# Redesigning a minibinder for an Exiguobacterium DUF402 domain-containing protein

The target is a DUF402 domain-containing protein from Exiguobacterium.

Target sequence: MAKRKYANRRDWERILKNRYAQERVQTEQFSGVVALFQIDEVRAPLYKKHKGEEFIVADAGFAWLQYFPDNEPFGVTVMINPEGEIVQWYIDLVDRIGEENGIPYMDDLLLDILVFPNGDIVKKDEDEFEEAAESGELTPEQVERGWREFEATLERIERGDFIYFDLAKGHYEQLKQKL

Starting binder: QRRYRDLNSPEVLARWEEAREEYAAEKARRRRANPNFTSADASRFFREFFRQFLRDNGYDPADADGDGAAYYRR

Structure prediction before any mutation:
Amino acid sequence: MAKRKYANRRDWERILKNRYAQERVQTEQFSGVVALFQIDEVRAPLYKKHKGEEFIVADAGFAWLQYFPDNEPFGVTVMINPEGEIVQWYIDLVDRIGEENGIPYMDDLLLDILVFPNGDIVKKDEDEFEEAAESGELTPEQVERGWREFEATLERIERGDFIYFDLAKGHYEQLKQKL
Amino acid sequence: QRRYRDLNSPEVLARWEEAREEYAAEKARRRRANPNFTSADASRFFREFFRQFLRDNGYDPADADGDGAAYYRR
Repeated sequence: MAKRKYANRRDWERILKNRYAQERVQTEQFSGVVALFQIDEVRAPLYKKHKGEEFIVADAGFAWLQYFPDNEPFGVTVMINPEGEIVQWYIDLVDRIGEENGIPYMDDLLLDILVFPNGDIVKKDEDEFEEAAESGELTPEQVERGWREFEATLERIERGDFIYFDLAKGHYEQLKQKL
Repeated sequence: QRRYRDLNSPEVLARWEEAREEYAAEKARRRRANPNFTSADASRFFREFFRQFLRDNGYDPADADGDGAAYYRR
């Protein structure tokens, strides 16, 4: 089953203190909710690895700027370090985006794309998606839609037609004012 | 578009259950017959299987709007 992820990360035990702000945006470039999850204190830093190199994605002073688009098959999480630099764009393919008690959420469809500032693109969890399909966890509609939207999203990223790489800095500054 | 709704019908869901069992058996046979069977081979076979499943149930990616079906690996 798809896992539901809330914009305020309310079930994330690693995070001991945070501040949260969100804003509905309606412009020519983006329609949806942008949510800023500012990390102030953690139980331990969250490390990830890319090409044999460790890097931090969550620690005190990091921020996760999250896009919940009205019209996309994905959500985008922009991971920002204490110096204000983007360390990773994390693109979740979603079964749906919704709202519960005013807080946006996404239902994860197991396919993810990671993009790094140097242009590296990493496809994640295709085997997990296929296993979920084989086991009957995913319906034929979910499998068809998941593959179709995953490939379409990759094509947008590869040809440089992915506005979310350009939007983050401005929205980050705007949402910081609301913390 | 409108074709995606047909993929959730009780008839298609029942056929999906049967097809998955057949797929699993054939995958196991291929793995036994080829000691060099890789995860990439399995993924390619899954996509081949799923495309055929769609065709068998009246869902043809070539009927998608405009340039349609590039995302279905052949």

Every structure and binding outcome here is a prediction, with no experimental measurement behind it.

## 1. Arg47→Ile/Tyr72→His

The binder's Arg47, in helix 2, forms a salt bridge with target Glu126 and rests on target Trp147. Its Tyr72, in helix 3, lies against target Glu144. Can I order these replacements without worrying about losing binding?

No, predicted binding drops sharply, and the binder cannot be placed reliably. Isoleucine cannot pair with glutamate, which may matter on this acidic surface, but either replacement could be responsible. The starting design remains the incumbent, the best so far.

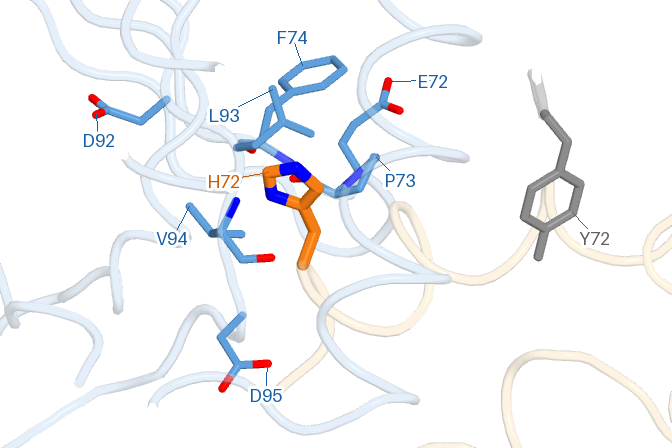
Tyr72→His overlaid on the earlier pose, with the old side chain gray, the new one orange and target residues, including Glu72, Phe74 and Asp92, blue. Throughout, dashed lines are the polar contacts of just the one model drawn; the discussion ignores those that don't recur across predictions.

## 2. Arg20→Lys/Phe46→Glu/Tyr71→Lys

In binder helix 1, Arg20 hydrogen-bonds to the backbone of target Glu134 and Ser135. Phe46, in helix 2, covers target Glu130, Ala133 and Val143, while Tyr71, in helix 3, hydrogen-bonds to target Glu144. Do these replacements weaken the binder?

Yes, it is predicted to be far weaker, with no trustworthy pose. Putting a negative charge on a partly nonpolar patch flanked by glutamates is a plausible cause, though the other replacements may contribute.

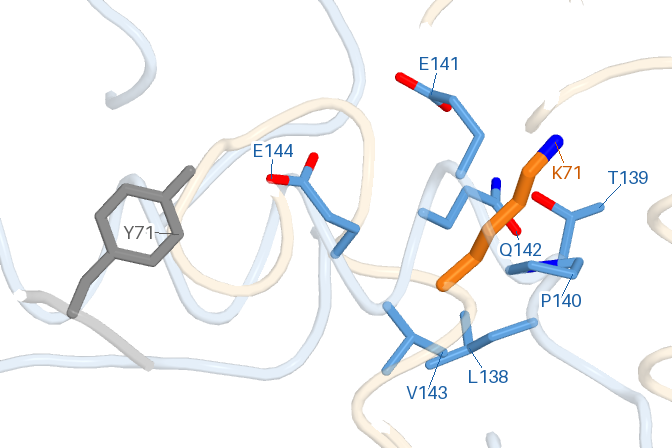
Tyr71→Lys overlaid on the earlier pose, with target residues Leu138 through Glu144.

## 3. Asn8→Asp/Arg73→Phe

The binder's Asn8 sits in a loop against target Glu141, and Arg73, in helix 3, has no lasting contact. Does this pair make it bind better?

No, computed binding is much worse, and the pose is uncertain. Aspartate could repel Glu141, and both replacements make the binder more negative against an acidic site.

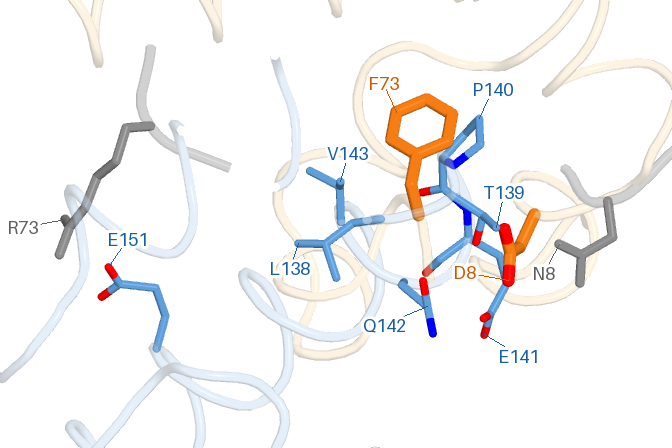
Arg73→Phe and Asn8→Asp overlaid on the earlier pose, with target residues including Pro140, Glu141 and Glu151.

## 4. Ser39→Lys/Gly68→Ala

Neither Ser39, in binder helix 2, nor Gly68, in helix 3, touches the target consistently. Is this variant a stronger binder than the incumbent?

Yes, it is predicted to be stronger. Lys39 forms a salt bridge with target Asp127, and Ala68 meets target Arg148, while the binder's Tyr71 moves from that arginine to target Trp147. Complementary charge and alanine's preference for helices could both help. This design becomes the incumbent.

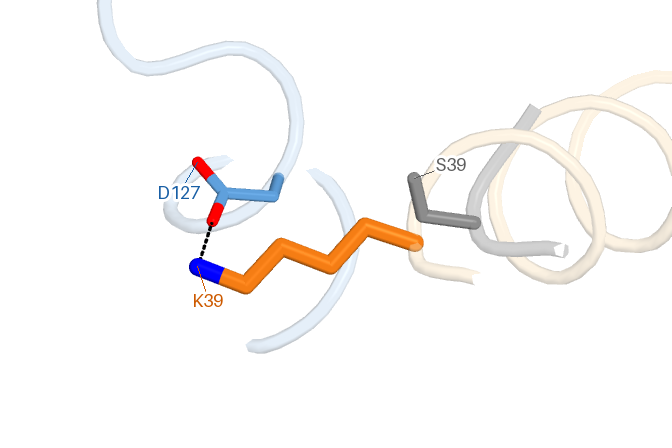
Ser39→Lys with target Asp127.

## 5. Tyr23→His/Ala24→Leu

In binder helix 1, Tyr23 leans on target Glu134, which Ala24 only grazes. Can I make both replacements without sacrificing binding?

Yes, binding is expected to improve. His23 keeps the contact and adds a hydrogen bond to Glu134, while Leu24 and the binder's Phe46 now press against the same residue. Offering glutamate a polar partner for its tip and cover for its nonpolar stem probably helps. Both replacements carry forward.

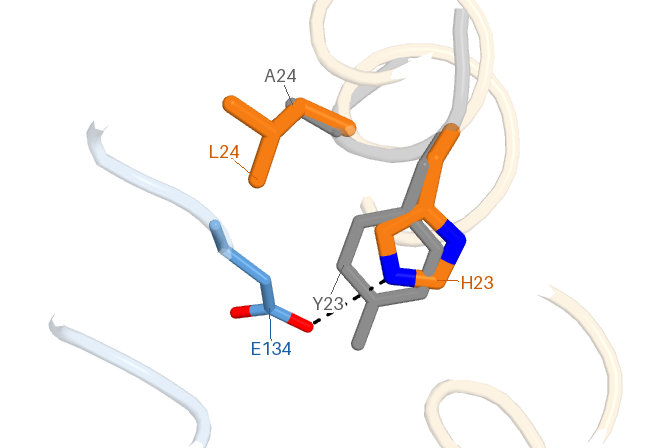
Tyr23→His and Ala24→Leu around target Glu134.

## 6. Lys39→Glu/Tyr71→Met

The binder's Lys39 pairs with target Asp127, and its Tyr71 now lies against target Trp147 and Glu151. Does replacing them weaken the binder?

No, predicted binding is essentially unchanged. Glu39 loses the salt bridge, but Met71 stays on Trp147, joined by the binder's Phe46 and Phe50. Either the bridge contributes little or the extra packing compensates. The incumbent stays.

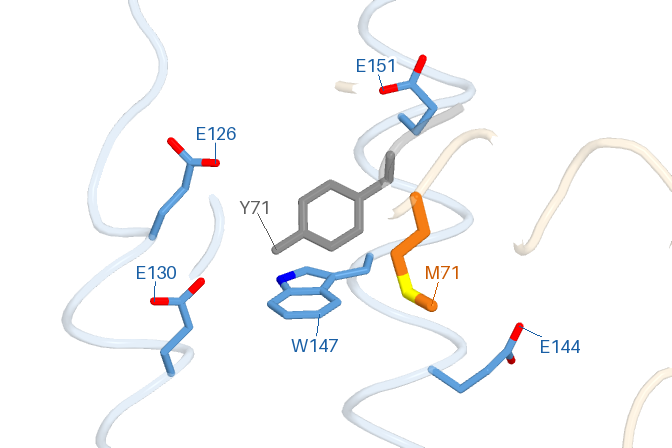
Tyr71→Met with target residues including Glu144, Trp147 and Glu151.

## 7. Asp67→Ser/Ala69→Asp

In binder helix 3, Asp67 touches target Ala152, while Ala69 has no regular partner. Does this pair improve binding?

No, computed binding stays about the same. Ser67 only brushes target Glu151 and Glu155, and Asp69 makes no lasting contact. With the net charge unchanged and little new contact, there seems little to gain, and neither replacement is kept.

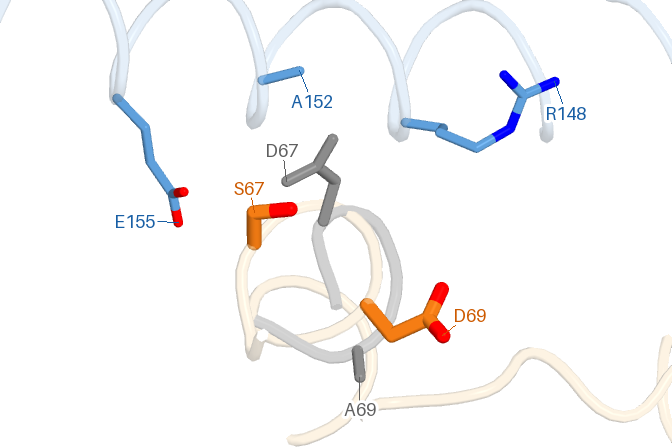
Asp67→Ser and Ala69→Asp with target Arg148, Ala152 and Glu155.

## 8. Leu54→Met/Asp67→Ser/Ala69→Asp

The same pair now comes with a replacement at Leu54, which lies in binder helix 2 against target Glu144. Is this variant stronger than the incumbent?

No, the two are predicted to be roughly equivalent. Met54 keeps leucine's contact, and Ser67 remains marginal. The binder's Phe46, Arg47 and Phe50 gain contact with target Trp147, without evident benefit. Compared with design 7, methionine looks like an even trade for leucine. The incumbent holds.

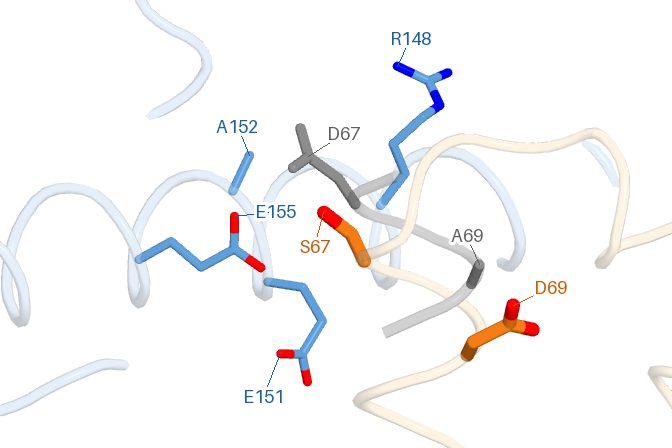
Asp67→Ser and Ala69→Asp with target Arg148, Glu151, Ala152 and Glu155.

## 9. Trp16→Leu/Arg20→Gln

In binder helix 1, Trp16 covers target Ala133 and Pro140 and hydrogen-bonds to the backbone of target Leu138. Arg20 binds the backbone of target Glu134 and Ser135. Can I order this variant without risking binding?

No, predicted binding falls steeply. Leu16 retains only Pro140, while Gln20 bonds to the backbone of Ala133 and Glu134 but loses arginine's packing. Leucine lacks tryptophan's broad ring and hydrogen-bond donor, and glutamine lacks the charge that suits exposed carbonyls at a helix end. Either loss could explain the drop.

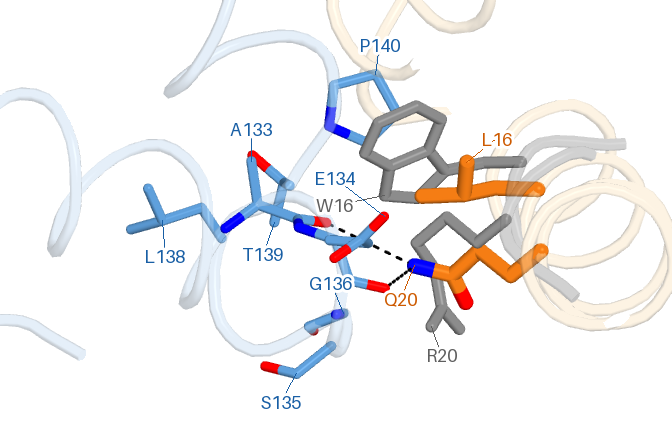
Arg20→Gln and Trp16→Leu with target residues including Ala133, Glu134, Ser135, Leu138 and Pro140.

## 10. Gly66→Ala/Asp67→Ser/Ala69→Asp

All three positions lie in binder helix 3, where Asp67 touches target Ala152 and the other two have no stable contacts. Does this combination weaken the binder?

No, it is predicted to be stronger. The pose shifts, and Ser67 now rests on target Trp147 and hydrogen-bonds to target Glu151. The binder's Tyr59 leaves target Glu144, while Tyr71 and Tyr72 take up new positions beside Trp147.

Only Gly66→Ala separates this from design 7, so it makes the difference in this background. Since Ala66 scarcely reaches Glu151, it may act by steadying the helix. All three replacements enter the new incumbent.

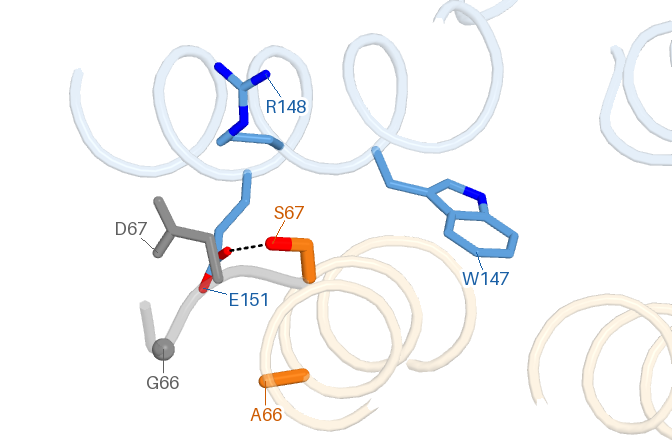
Asp67→Ser and Gly66→Ala with target Trp147, Arg148 and Glu151, the old binder overlaid on the new pose.

## 11. Phe46→Ala/Ser67→Phe/Tyr72→Val

The binder's Phe46 spans target Glu130, Ala133, Glu134, Val143 and Trp147. Ser67 and Tyr72 both touch that tryptophan and hydrogen-bond to target Glu151 and Glu130, respectively. Does replacing all three improve binding?

No, modelled binding is far worse. Ala46 reaches only Glu134, Phe67 keeps Trp147 but cannot make serine's hydrogen bond, and Val72 loses contact. Stripping away central packing and polar bonds together probably accounts for the decline.

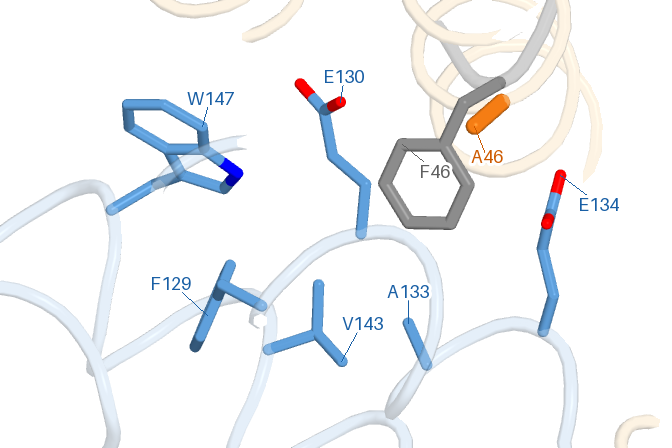
Phe46→Ala with target residues including Glu130, Ala133, Glu134, Val143 and Trp147.

## 12. Tyr4→His/Tyr72→Glu

The binder's Tyr4, in a loop, rests on target Glu144, while Tyr72 bridges target Glu130 and Trp147. Is this variant stronger than the incumbent?

No, it is predicted to be much weaker. Neither new side chain holds a contact, and the binder's Ser67 and Ala68 leave Trp147. Glutamate may be repelled by Glu130, loosening helix 3, though the loss of Tyr4 could also matter.

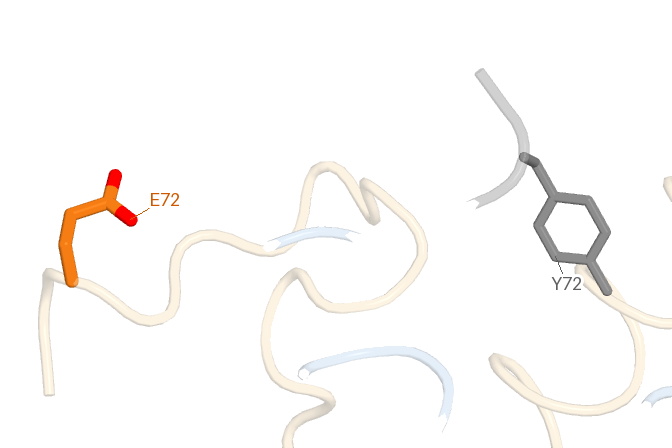
Tyr72→Glu, with the old binder overlaid on the new pose and no target residue near enough to draw.

## 13. Ala64→Phe/Tyr71→Glu

In binder helix 3, Ala64 skims target Glu144 and Trp147. Tyr71 now nestles among target Leu111, Lys123, Glu126, Trp147 and Phe150. Can I make these replacements and keep binding intact?

No, a large loss is predicted. The pose shifts, and Phe64 reaches Trp147, but Glu71 only grazes Lys123. The binder's Phe50 and Ala68 also leave Trp147. A charged group seems poorly suited to this largely nonpolar pocket, and phenylalanine's bulk may add to the disruption.

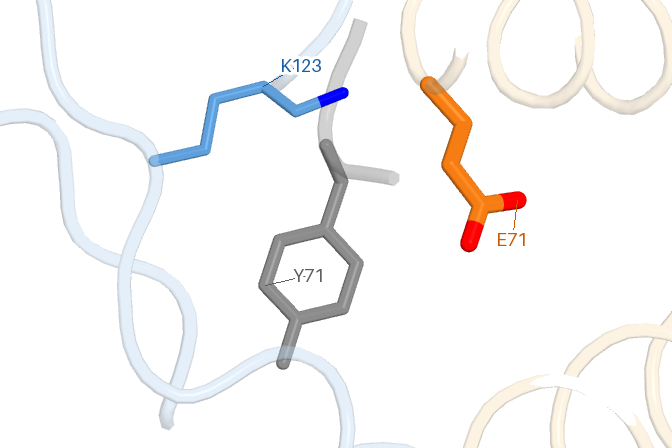
Tyr71→Glu with target Lys123, the old binder overlaid on the new pose.

## 14. Lys27→Gln/Tyr71→Trp

The binder's Lys27, in helix 1, forms a salt bridge with target Glu134, and Tyr71 occupies the pocket just described. Does this pair weaken the binder?

Yes, computed binding is far weaker. Gln27 hardly reaches Glu134, and in a shifted pose Trp71 keeps only target Trp147. The binder's His23 also loses its hydrogen bond to Glu134. The larger ring may not fit the pocket, but the missing positive charge could be just as important.

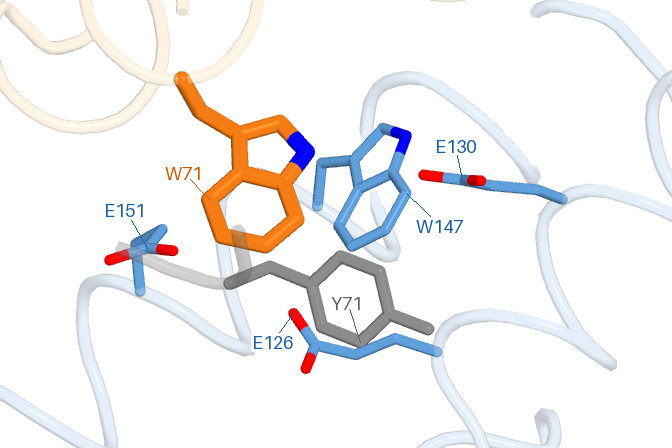
Tyr71→Trp with target Glu126, Glu130, Trp147 and Glu151, the old binder overlaid on the new pose.

## 15. Asn8→Phe/Ser43→Leu

The binder's Asn8 touches target Glu141, and Ser43, in helix 2, hydrogen-bonds to target Glu130. Does this pair make it bind better?

No, predicted binding is much worse, and no dependable pose emerges. Both replacements put nonpolar bulk where a small polar side chain met a glutamate, which could cause crowding or leave a charge without a partner.

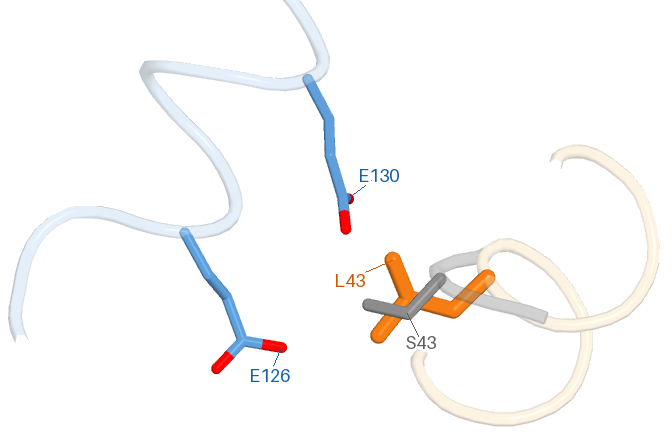
Ser43→Leu overlaid on the earlier pose, with target Glu126 and Glu130.

## What this target wants from a binder

The best binder is design 10, carrying Tyr23→His/Ala24→Leu/Ser39→Lys/Gly66→Ala/Asp67→Ser/Gly68→Ala/Ala69→Asp. It has a confidently modelled interface and is predicted to bind far better than the starting design.

Final binder: QRRYRDLNSPEVLARWEEAREEHLAEKARRRRANPNFTKADASRFFREFFRQFLRDNGYDPADADASADAYYRR

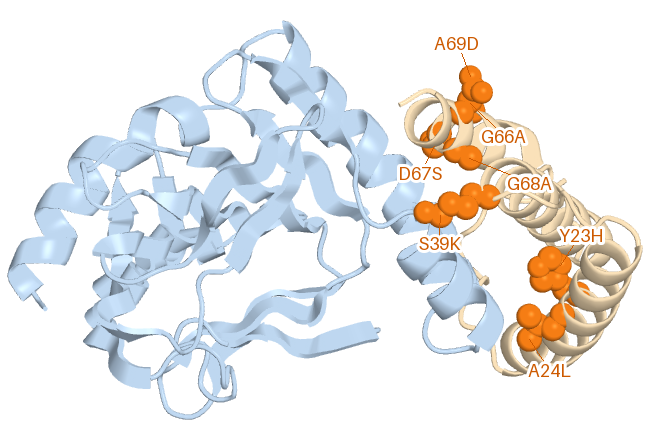
The final complex, with the target pale blue, the binder pale orange and side chains that differ from the start as orange spheres.

Because the replacements came in groups, most lessons about individual positions are inferences. The predictions favor an aromatic core, with the binder's Trp16, Phe46, Phe50 and Phe53 covering target Ala133, Pro140, Val143 and Trp147, supported by Leu7 and Leu13.

Around that core, they favor hydrogen-bond donors and positive charges. The binder's Arg20 meets exposed target backbone, while His23 and Lys27 engage target Glu134, with Leu24 alongside. Small polar residues suit binder positions 8, 43 and 67, facing target Glu141, Glu130 and Glu151. The salt bridge from the binder's Lys39 appears more dispensable.

In binder helix 3, the predictions favor alanine over glycine at 66 and possibly 68, Tyr71 in the pocket by target Phe150, and Tyr72 against target Glu130 and Trp147. Methionine at 71 is tolerated in the earlier pose but untested in the final one.

They argue against shrinking the core aromatics, adding bulk at the small polar positions, or placing acids at binder positions 8, 46, 71 and 72. Acids at 39 and 69, which make no lasting contact with the target, appear tolerated.